Client: My target is a DUF1492 domain-containing protein from Eubacteriales, possibly just one domain of it: MEAKQFLKQYQNILTDIRILEAQKLELENLAMSVTVSADGERVQSSGRKDRMAELAVKIADAERGIVEQRTQAFHKLREIESVIKQVPYERQRIVLHTRYIERKTWESIAAELDISLRNTYELHGRALKSIQKIL

The starting design is a minibinder: SAAELLLEFVEELARFLRKAKAPSKGLKSAFKKLKAAVKEYMNSLADDVDEDVEAKAVKVDSANKDLYKELKKALGGGDDDD

This is the structural model for those sequences.
Amino acid sequence: MEAKQFLKQYQNILTDIRILEAQKLELENLAMSVTVSADGERVQSSGRKDRMAELAVKIADAERGIVEQRTQAFHKLREIESVIKQVPYERQRIVLHTRYIERKTWESIAAELDISLRNTYELHGRALKSIQKIL
Amino acid sequence: SAAELLLEFVEELARFLRKAKAPSKGLKSAFKKLKAAVKEYMNSLADDVDEDVEAKAVKVDSANKDLYKELKKALGGGDDDD
Repeated sequence: MEAKQFLKQYQNILTDIRILEAQKLELENLAMSVTVSADGERVQSSGRKDRMAELAVKIADAERGIVEQRTQAFHKLREIESVIKQVPYERQRIVLHTRYIERKTWESIAAELDISLRNTYELHGRALKSIQKIL
Repeated sequence: SAAELLLEFVEELARFLRKAKAPSKGLKSAFKKLKAAVKEYMNSLADDVDEDVEAKAVKVDSANKDLYKELKKALGGGDDDD
């Protein structure tokens, strides 16, 4: 696996979770719009009950998927942090953790390290080579 | 995977919509756009381009909101005021 692809796994799972949470919110909003008059009804009116039941199932499935992805995010975070700790150079560890775990901008990383933006990119390139040797 | 879960939700929603009255052209169009956006997002997860994933995720969010707006119209406008 390429070093950058490995390091991005955590942030990619977080983006997946954001999308799933937005989808669940829209399902919940739709369910509220449908359930305003969810009294008992005749068999031909069971289409509304069936739709409400399907929405409830979809909401539960969305929540289950979110929990699963949060668990995967935690495990991936620990895995990536473990590999970063094996990098022998402190500044390389800092740039990797700040970029891929804390998700800060390159400008913020450069400021934190008190180096130029160009030197931050060069340090990152060396950090990627260090990760590639460990993988 | 998360990408497969997103596609599964889209397909289940499509099956749900087909059981309703004949969907409007607007609803069909919104569903097609969401499927395309999810596929583009899934493809971006395999790419090694940092900004592309975020851009595709924003498109999924926008398409999702548009779809649920069309769903509310199809289900009678969703008035929830007391």

How does it sit?

Consultant: Its three helices meet a mostly helical surface. Binder Y41 lies against target T15, D16 and I19, Y68 against target E26, L27 and L30, and F16 against target R51 and E54. Binder D50 and E54 form salt bridges with target K8 and R18, respectively. All structures and binding effects here are computed, not measured in a laboratory.

Client: The first trial is K72R, in helix 3, where the lysine grazes target N29, L30 and S33.

Consultant: Predicted affinity is essentially unchanged. Arginine rests against target S33, and swapping one long, positive side chain for another seems to matter little. The start remains the working design.

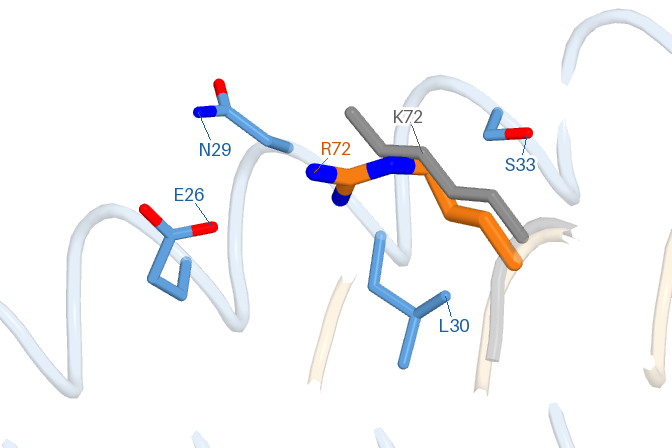
K72R near target N29, L30 and S33, with the old side chain gray, the new one orange and target residues blue. Each close-up shows one of several predicted models, with close polar atoms joined by dashes; the description keeps to bonds found in a majority of the models.

Client: What about Y68D? That helix 3 tyrosine covers target E26, L27 and L30.

Consultant: This is expected to be a weaker binder, with no reliable placement. Aspartate probably covers the leucines poorly and brings negative charge near target E26.

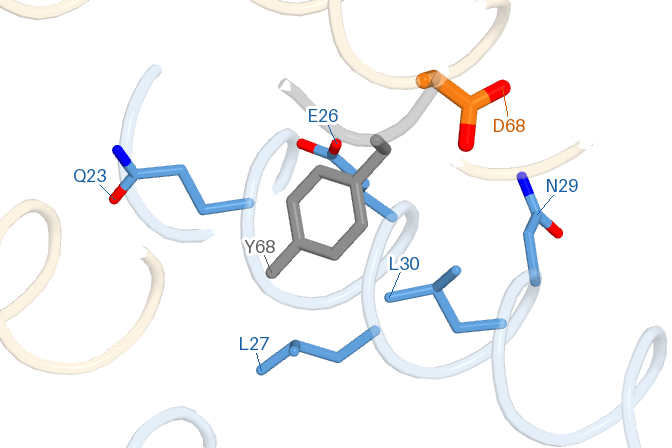
Y68D with target E26, L27 and L30.

Client: And L6M, in helix 1? The leucine just brushes target I19 and Q23.

Consultant: Predicted affinity holds about level, so leucine stays. Methionine packs against target I19, L20 and Q23, while target L30 trades contact with binder Y68 for K72. Another flexible, nonpolar side chain appears acceptable here.

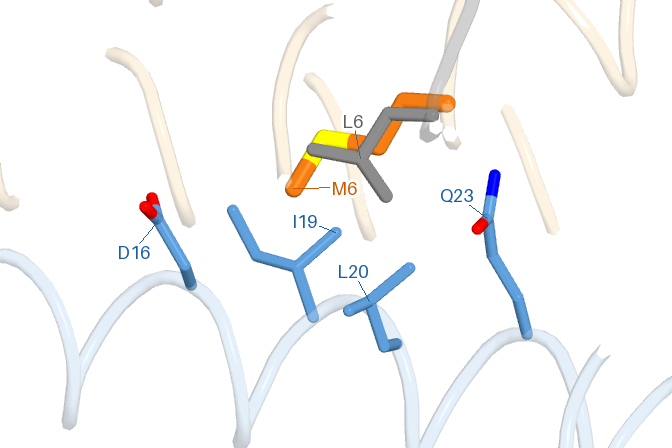
L6M among target I19, L20 and Q23.

Client: Suppose that leucine, beside target I19 and Q23, changes by L6H instead?

Consultant: Predicted affinity decreases, and the pose becomes uncertain. A rigid, polar ring may suit this partly nonpolar spot less than leucine or methionine.

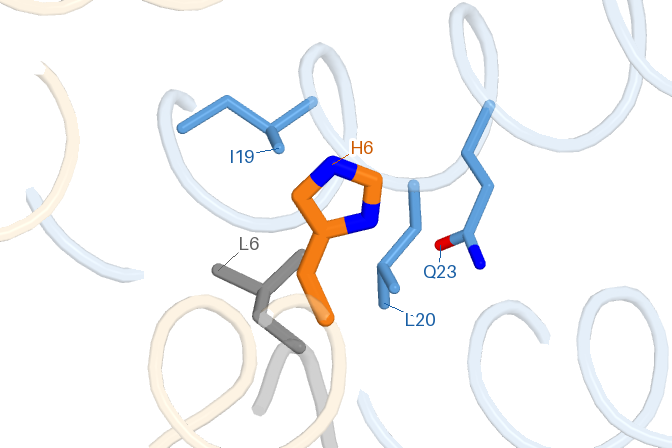
L6H beside target I19, L20 and Q23.

Client: Next is L6H+D61N+Y68L. Besides the leucine and tyrosine we have discussed, it changes helix 3's D61, which skims target R18, I19 and A22.

Consultant: It is expected to be a weaker binder, without a dependable pose. L6H is unfavorable alone, so the other mutations cannot be judged separately.

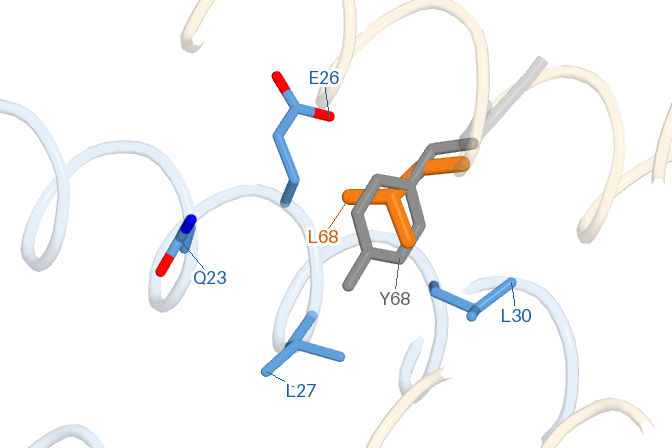
Y68L with target E26, L27 and L30.

Client: How does Y41W fare? This helix 2 tyrosine packs against target T15, D16 and I19, hydrogen bonding to D16, including its backbone.

Consultant: Predicted affinity decreases, and no clear arrangement emerges. Tryptophan is aromatic but bulkier and lacks the hydroxyl, so it probably cannot reproduce tyrosine's fit.

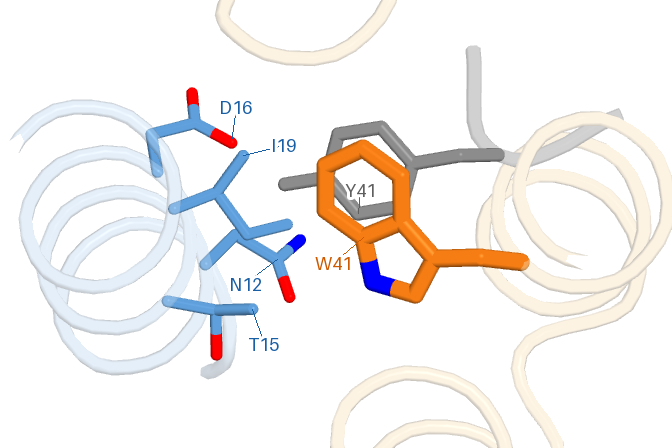
Y41W near target T15, D16 and I19.

Client: Take A2D+F16Y+K19E. In helix 1, A2 touches target D16 and Q69, and F16 target R51 and E54. K19, in a loop, has no lasting contact.

Consultant: The result is expected to be a weaker binder, and its placement is doubtful. Aspartate might repel target D16, though no mutation is isolated.

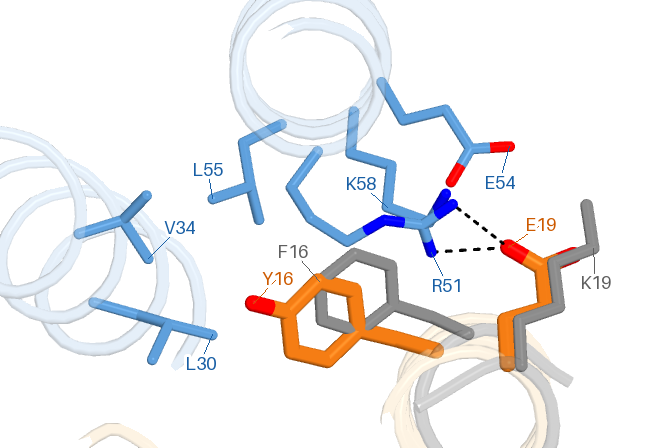
F16Y and K19E with target R51, E54, L55 and K58.

Client: What of A2L+F9L+Y41I? A2 and Y41 both meet target D16, and helix 1's F9 leans on target Q23.

Consultant: Predicted affinity decreases, with no trustworthy pose. Losing the tyrosine's hydrogen bonds is a plausible cause, but either leucine could contribute.

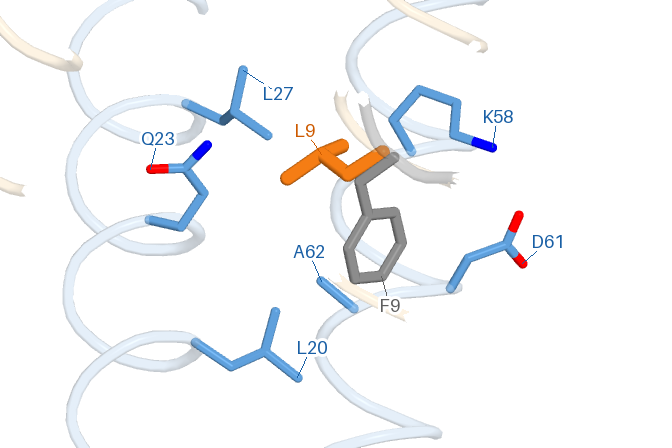
F9L near target Q23, L27 and K58.

Client: And Y41L alone, replacing the ring over target T15, D16 and I19?

Consultant: That is expected to be a weaker binder, with unresolved contacts. Together with tryptophan, it suggests that hydrophobic bulk cannot replace tyrosine's shape and hydroxyl.

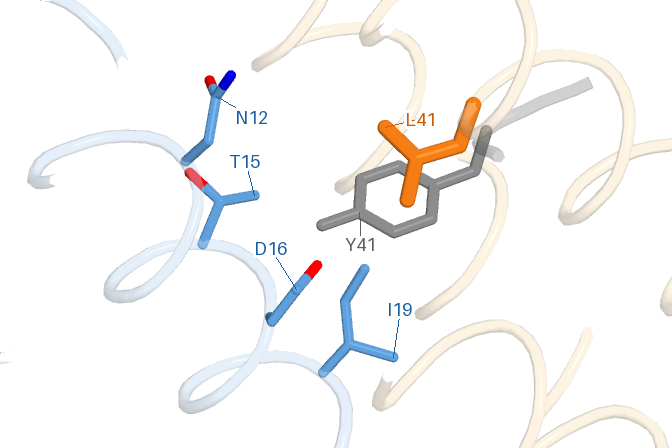
Y41L, laid onto the earlier design's pose, with target T15, D16 and I19.

Client: Now F16W+N64T+L75R. F16 meets target R51 and E54. In helix 3, N64 grazes target A22, Q23 and E26, while L75 contacts target L30, V34 and R51.

Consultant: Predicted affinity decreases, and the binder has no convincing position. The new arginine could disrupt nonpolar packing and repel target R51, but blame may be shared.

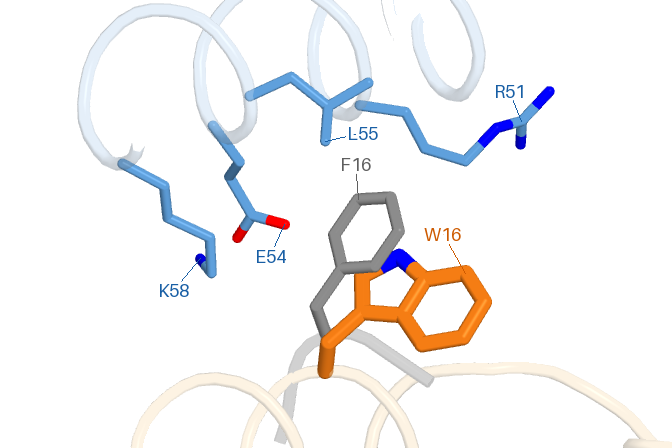
F16W, laid onto the earlier design's pose, near target R51, E54 and L55.

Client: How about V53Y+V58M+Y68M, all in helix 3? The valines lightly touch target T15 and R18, respectively, and Y68 covers target E26, L27 and L30.

Consultant: It is expected to be a weaker binder, again without a settled pose. Every Y68 replacement has accompanied a predicted loss, hinting that the ring matters, though only aspartate appears alone.

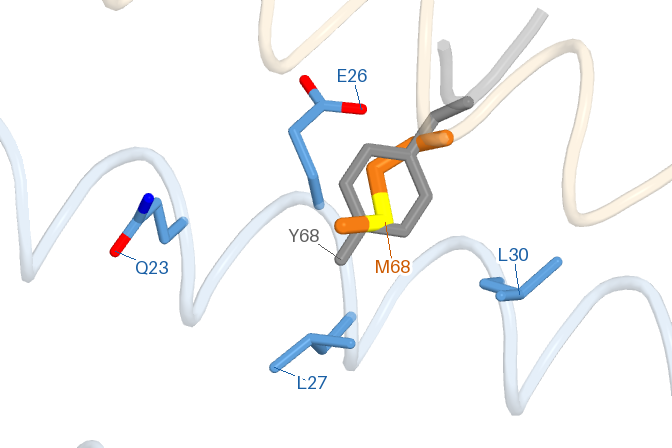
Y68M with target E26, L27 and L30.

Client: Consider D47P+D50S+D61E. Loop residue D47 brushes target K8, its neighbor D50 salt bridges to that lysine, and D61 skims target R18, I19 and A22.

Consultant: Predicted affinity is about the same, so we keep the start. Proline meets target Q5 and glutamate forms a salt bridge with target R18, but serine makes no steady contact and binder D48 leaves target K4. Gains and losses may cancel.

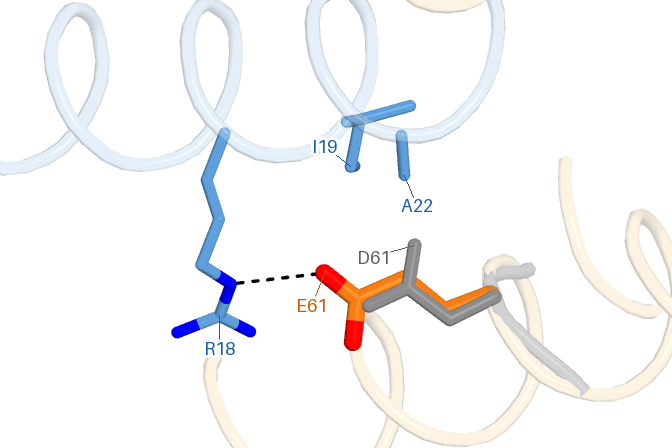
D61E beside target R18, I19 and A22.

Client: What does D61A do at that same spot by target R18, I19 and A22?

Consultant: Predicted affinity increases greatly, and this becomes the working design. Alanine itself only grazes target A22. Elsewhere, binder L17 meets target R51, K65 meets target E26, and L6 gains a backbone hydrogen bond with target Q23. The bridge to target K8 goes, as does packing on target K4 and between binder Y41 and target D16. Perhaps a small, uncharged, helix-friendly residue lets the surfaces settle together better.

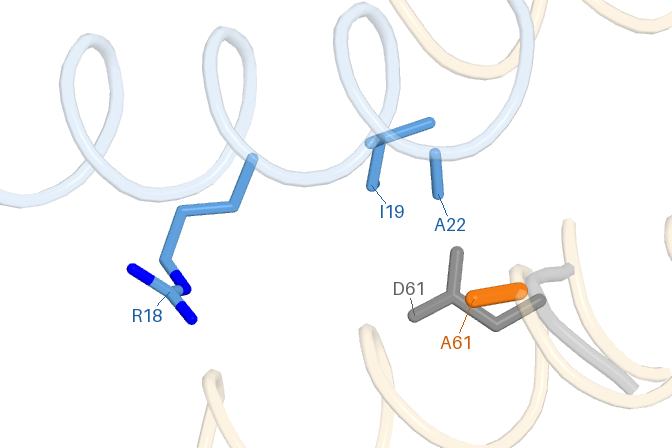
D61A beside target R18, I19 and A22.

Client: On that background, try F9E+F16R+D48T. F9 now contacts target Q23, L27 and K58, F16 contacts target D50, R51 and E54, and loop residue D48 brushes target K4.

Consultant: This is expected to be a stronger binder and becomes the working design. Arginine forms a salt bridge with target E54, threonine makes a backbone hydrogen bond with target K4, and glutamate only skims target Q23 and K58. Binder L6 gains packing on target I19, and Y41 and S44 gain hydrogen bonds to target T15 and K8, respectively, while some other contacts lapse. Better charge matching may help, but no single mutation can take the credit.

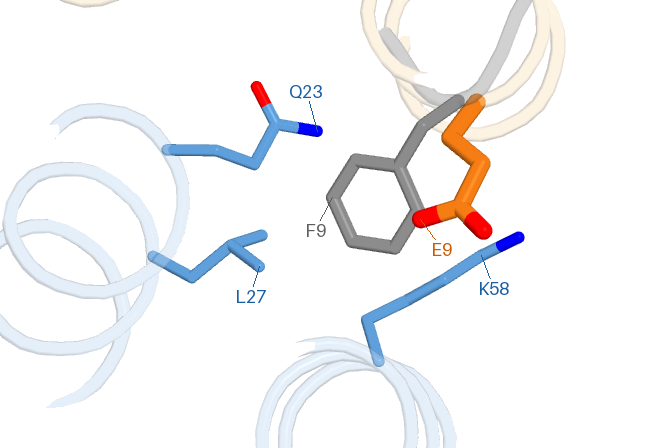
F9E near target Q23, L27 and K58.

Client: Then E9D+E12G+L45F? Both helix 1 glutamates graze target K58, and helix 2's L45 rests on target N12.

Consultant: Predicted affinity decreases. Aspartate forms a salt bridge with target K58 and phenylalanine still meets target N12, but glycine loses contact and binder R16 sits near the like-charged target K58. That repulsion, or glycine loosening the helix, could outweigh the new bridge.

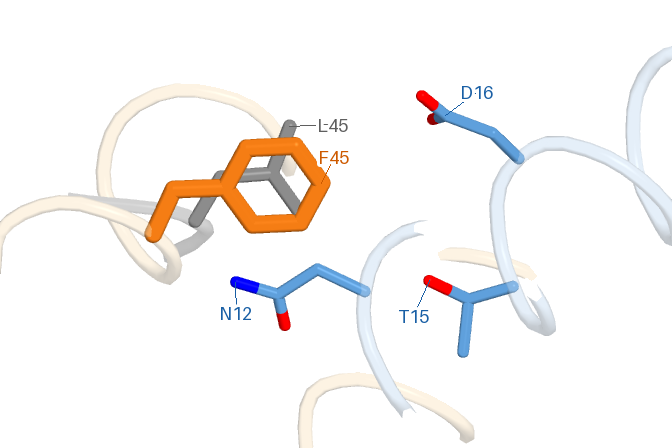
L45F with target N12, T15 and D16.

Client: What about A2K+Y41T+L45W? A2 touches target D16 and L20, Y41 hydrogen bonds to target T15 and D16, and L45 meets target N12.

Consultant: It is expected to be a much weaker binder, with no credible pose. Losing tyrosine fits the earlier pattern, although the other mutations may add to the damage.

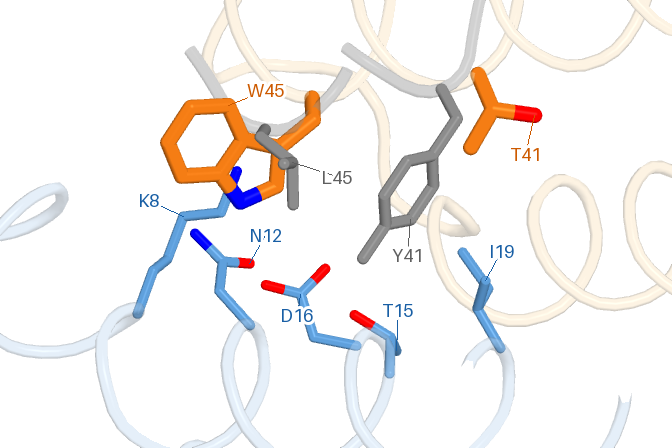
L45W and Y41T, laid onto the earlier design's pose, near target N12, T15, D16 and I19.

Client: And L6N, where the leucine now packs against target I19 and Q23?

Consultant: Predicted affinity decreases sharply, and the placement is unclear. Short, polar asparagine probably cannot supply the nonpolar contact that leucine or methionine offers.

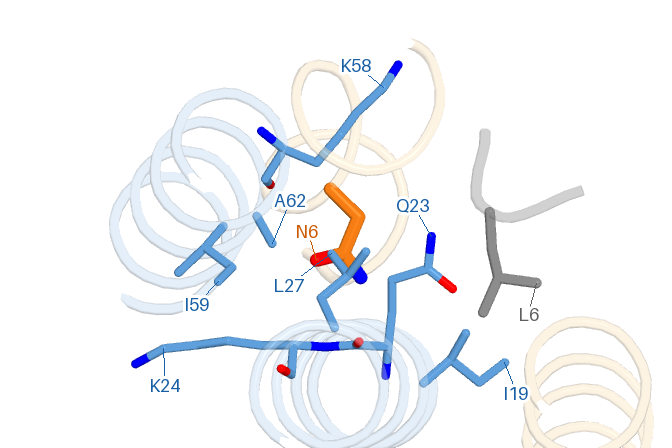
L6N, laid onto the earlier design's pose, near target I19, Q23 and L27.

Client: How does L6P do, replacing the same contact with target I19 and Q23?

Consultant: It is expected to be a far weaker binder, lacking a reliable pose. Proline likely distorts helix 1 as well as giving up leucine's reach.

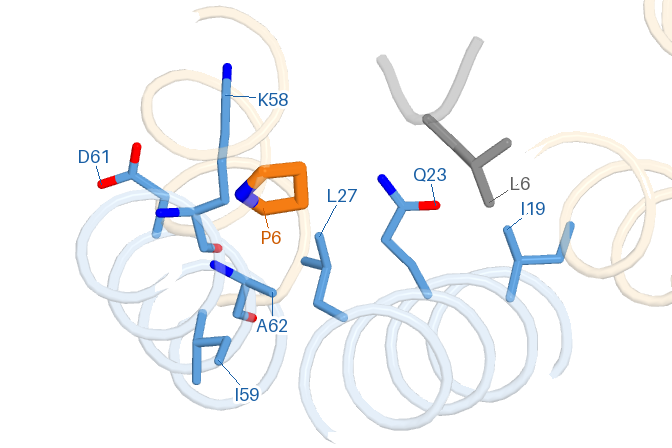
L6P, laid onto the earlier design's pose, near target I19, Q23 and L27.

Client: Which design comes out best overall?

Consultant: The one carrying F9E+F16R+D48T+D61A, which has a confidently modelled interface and is expected to be a much stronger binder than the start: SAAELLLEEVEELARRLRKAKAPSKGLKSAFKKLKAAVKEYMNSLADTVDEDVEAKAVKVASANKDLYKELKKALGGGDDDD

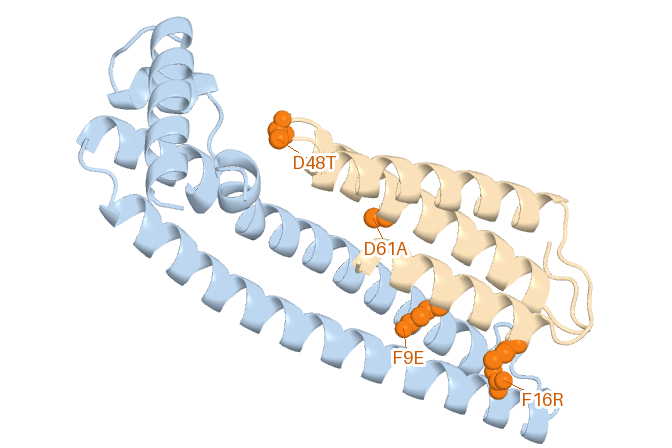
The final complex, with the target pale blue, the binder pale orange and side chains that differ from the start as orange spheres.

Client: So what does this target want from a binder?

Consultant: The predictions favor tyrosine at binder position 41, packing on target T15 and I19 and hydrogen bonding to T15 and D16. They favor leucine or methionine at 6, against target I19 and Q23, and keeping Y68 over target E26, L27 and L30. At 61, near target A22, small, uncharged alanine gives the clearest predicted gain.

Around these, binder R16 pairs with target E54, binder E54 with target R18 and R103, and the loop holding T48 makes backbone hydrogen bonds with target K4 and K8. E9, R16 and T48 are supported only as a set.

The predictions argue against polar residues or proline at 6, replacing Y41, and aspartate at 68. They also caution against assuming that an extra salt bridge is enough to improve a design.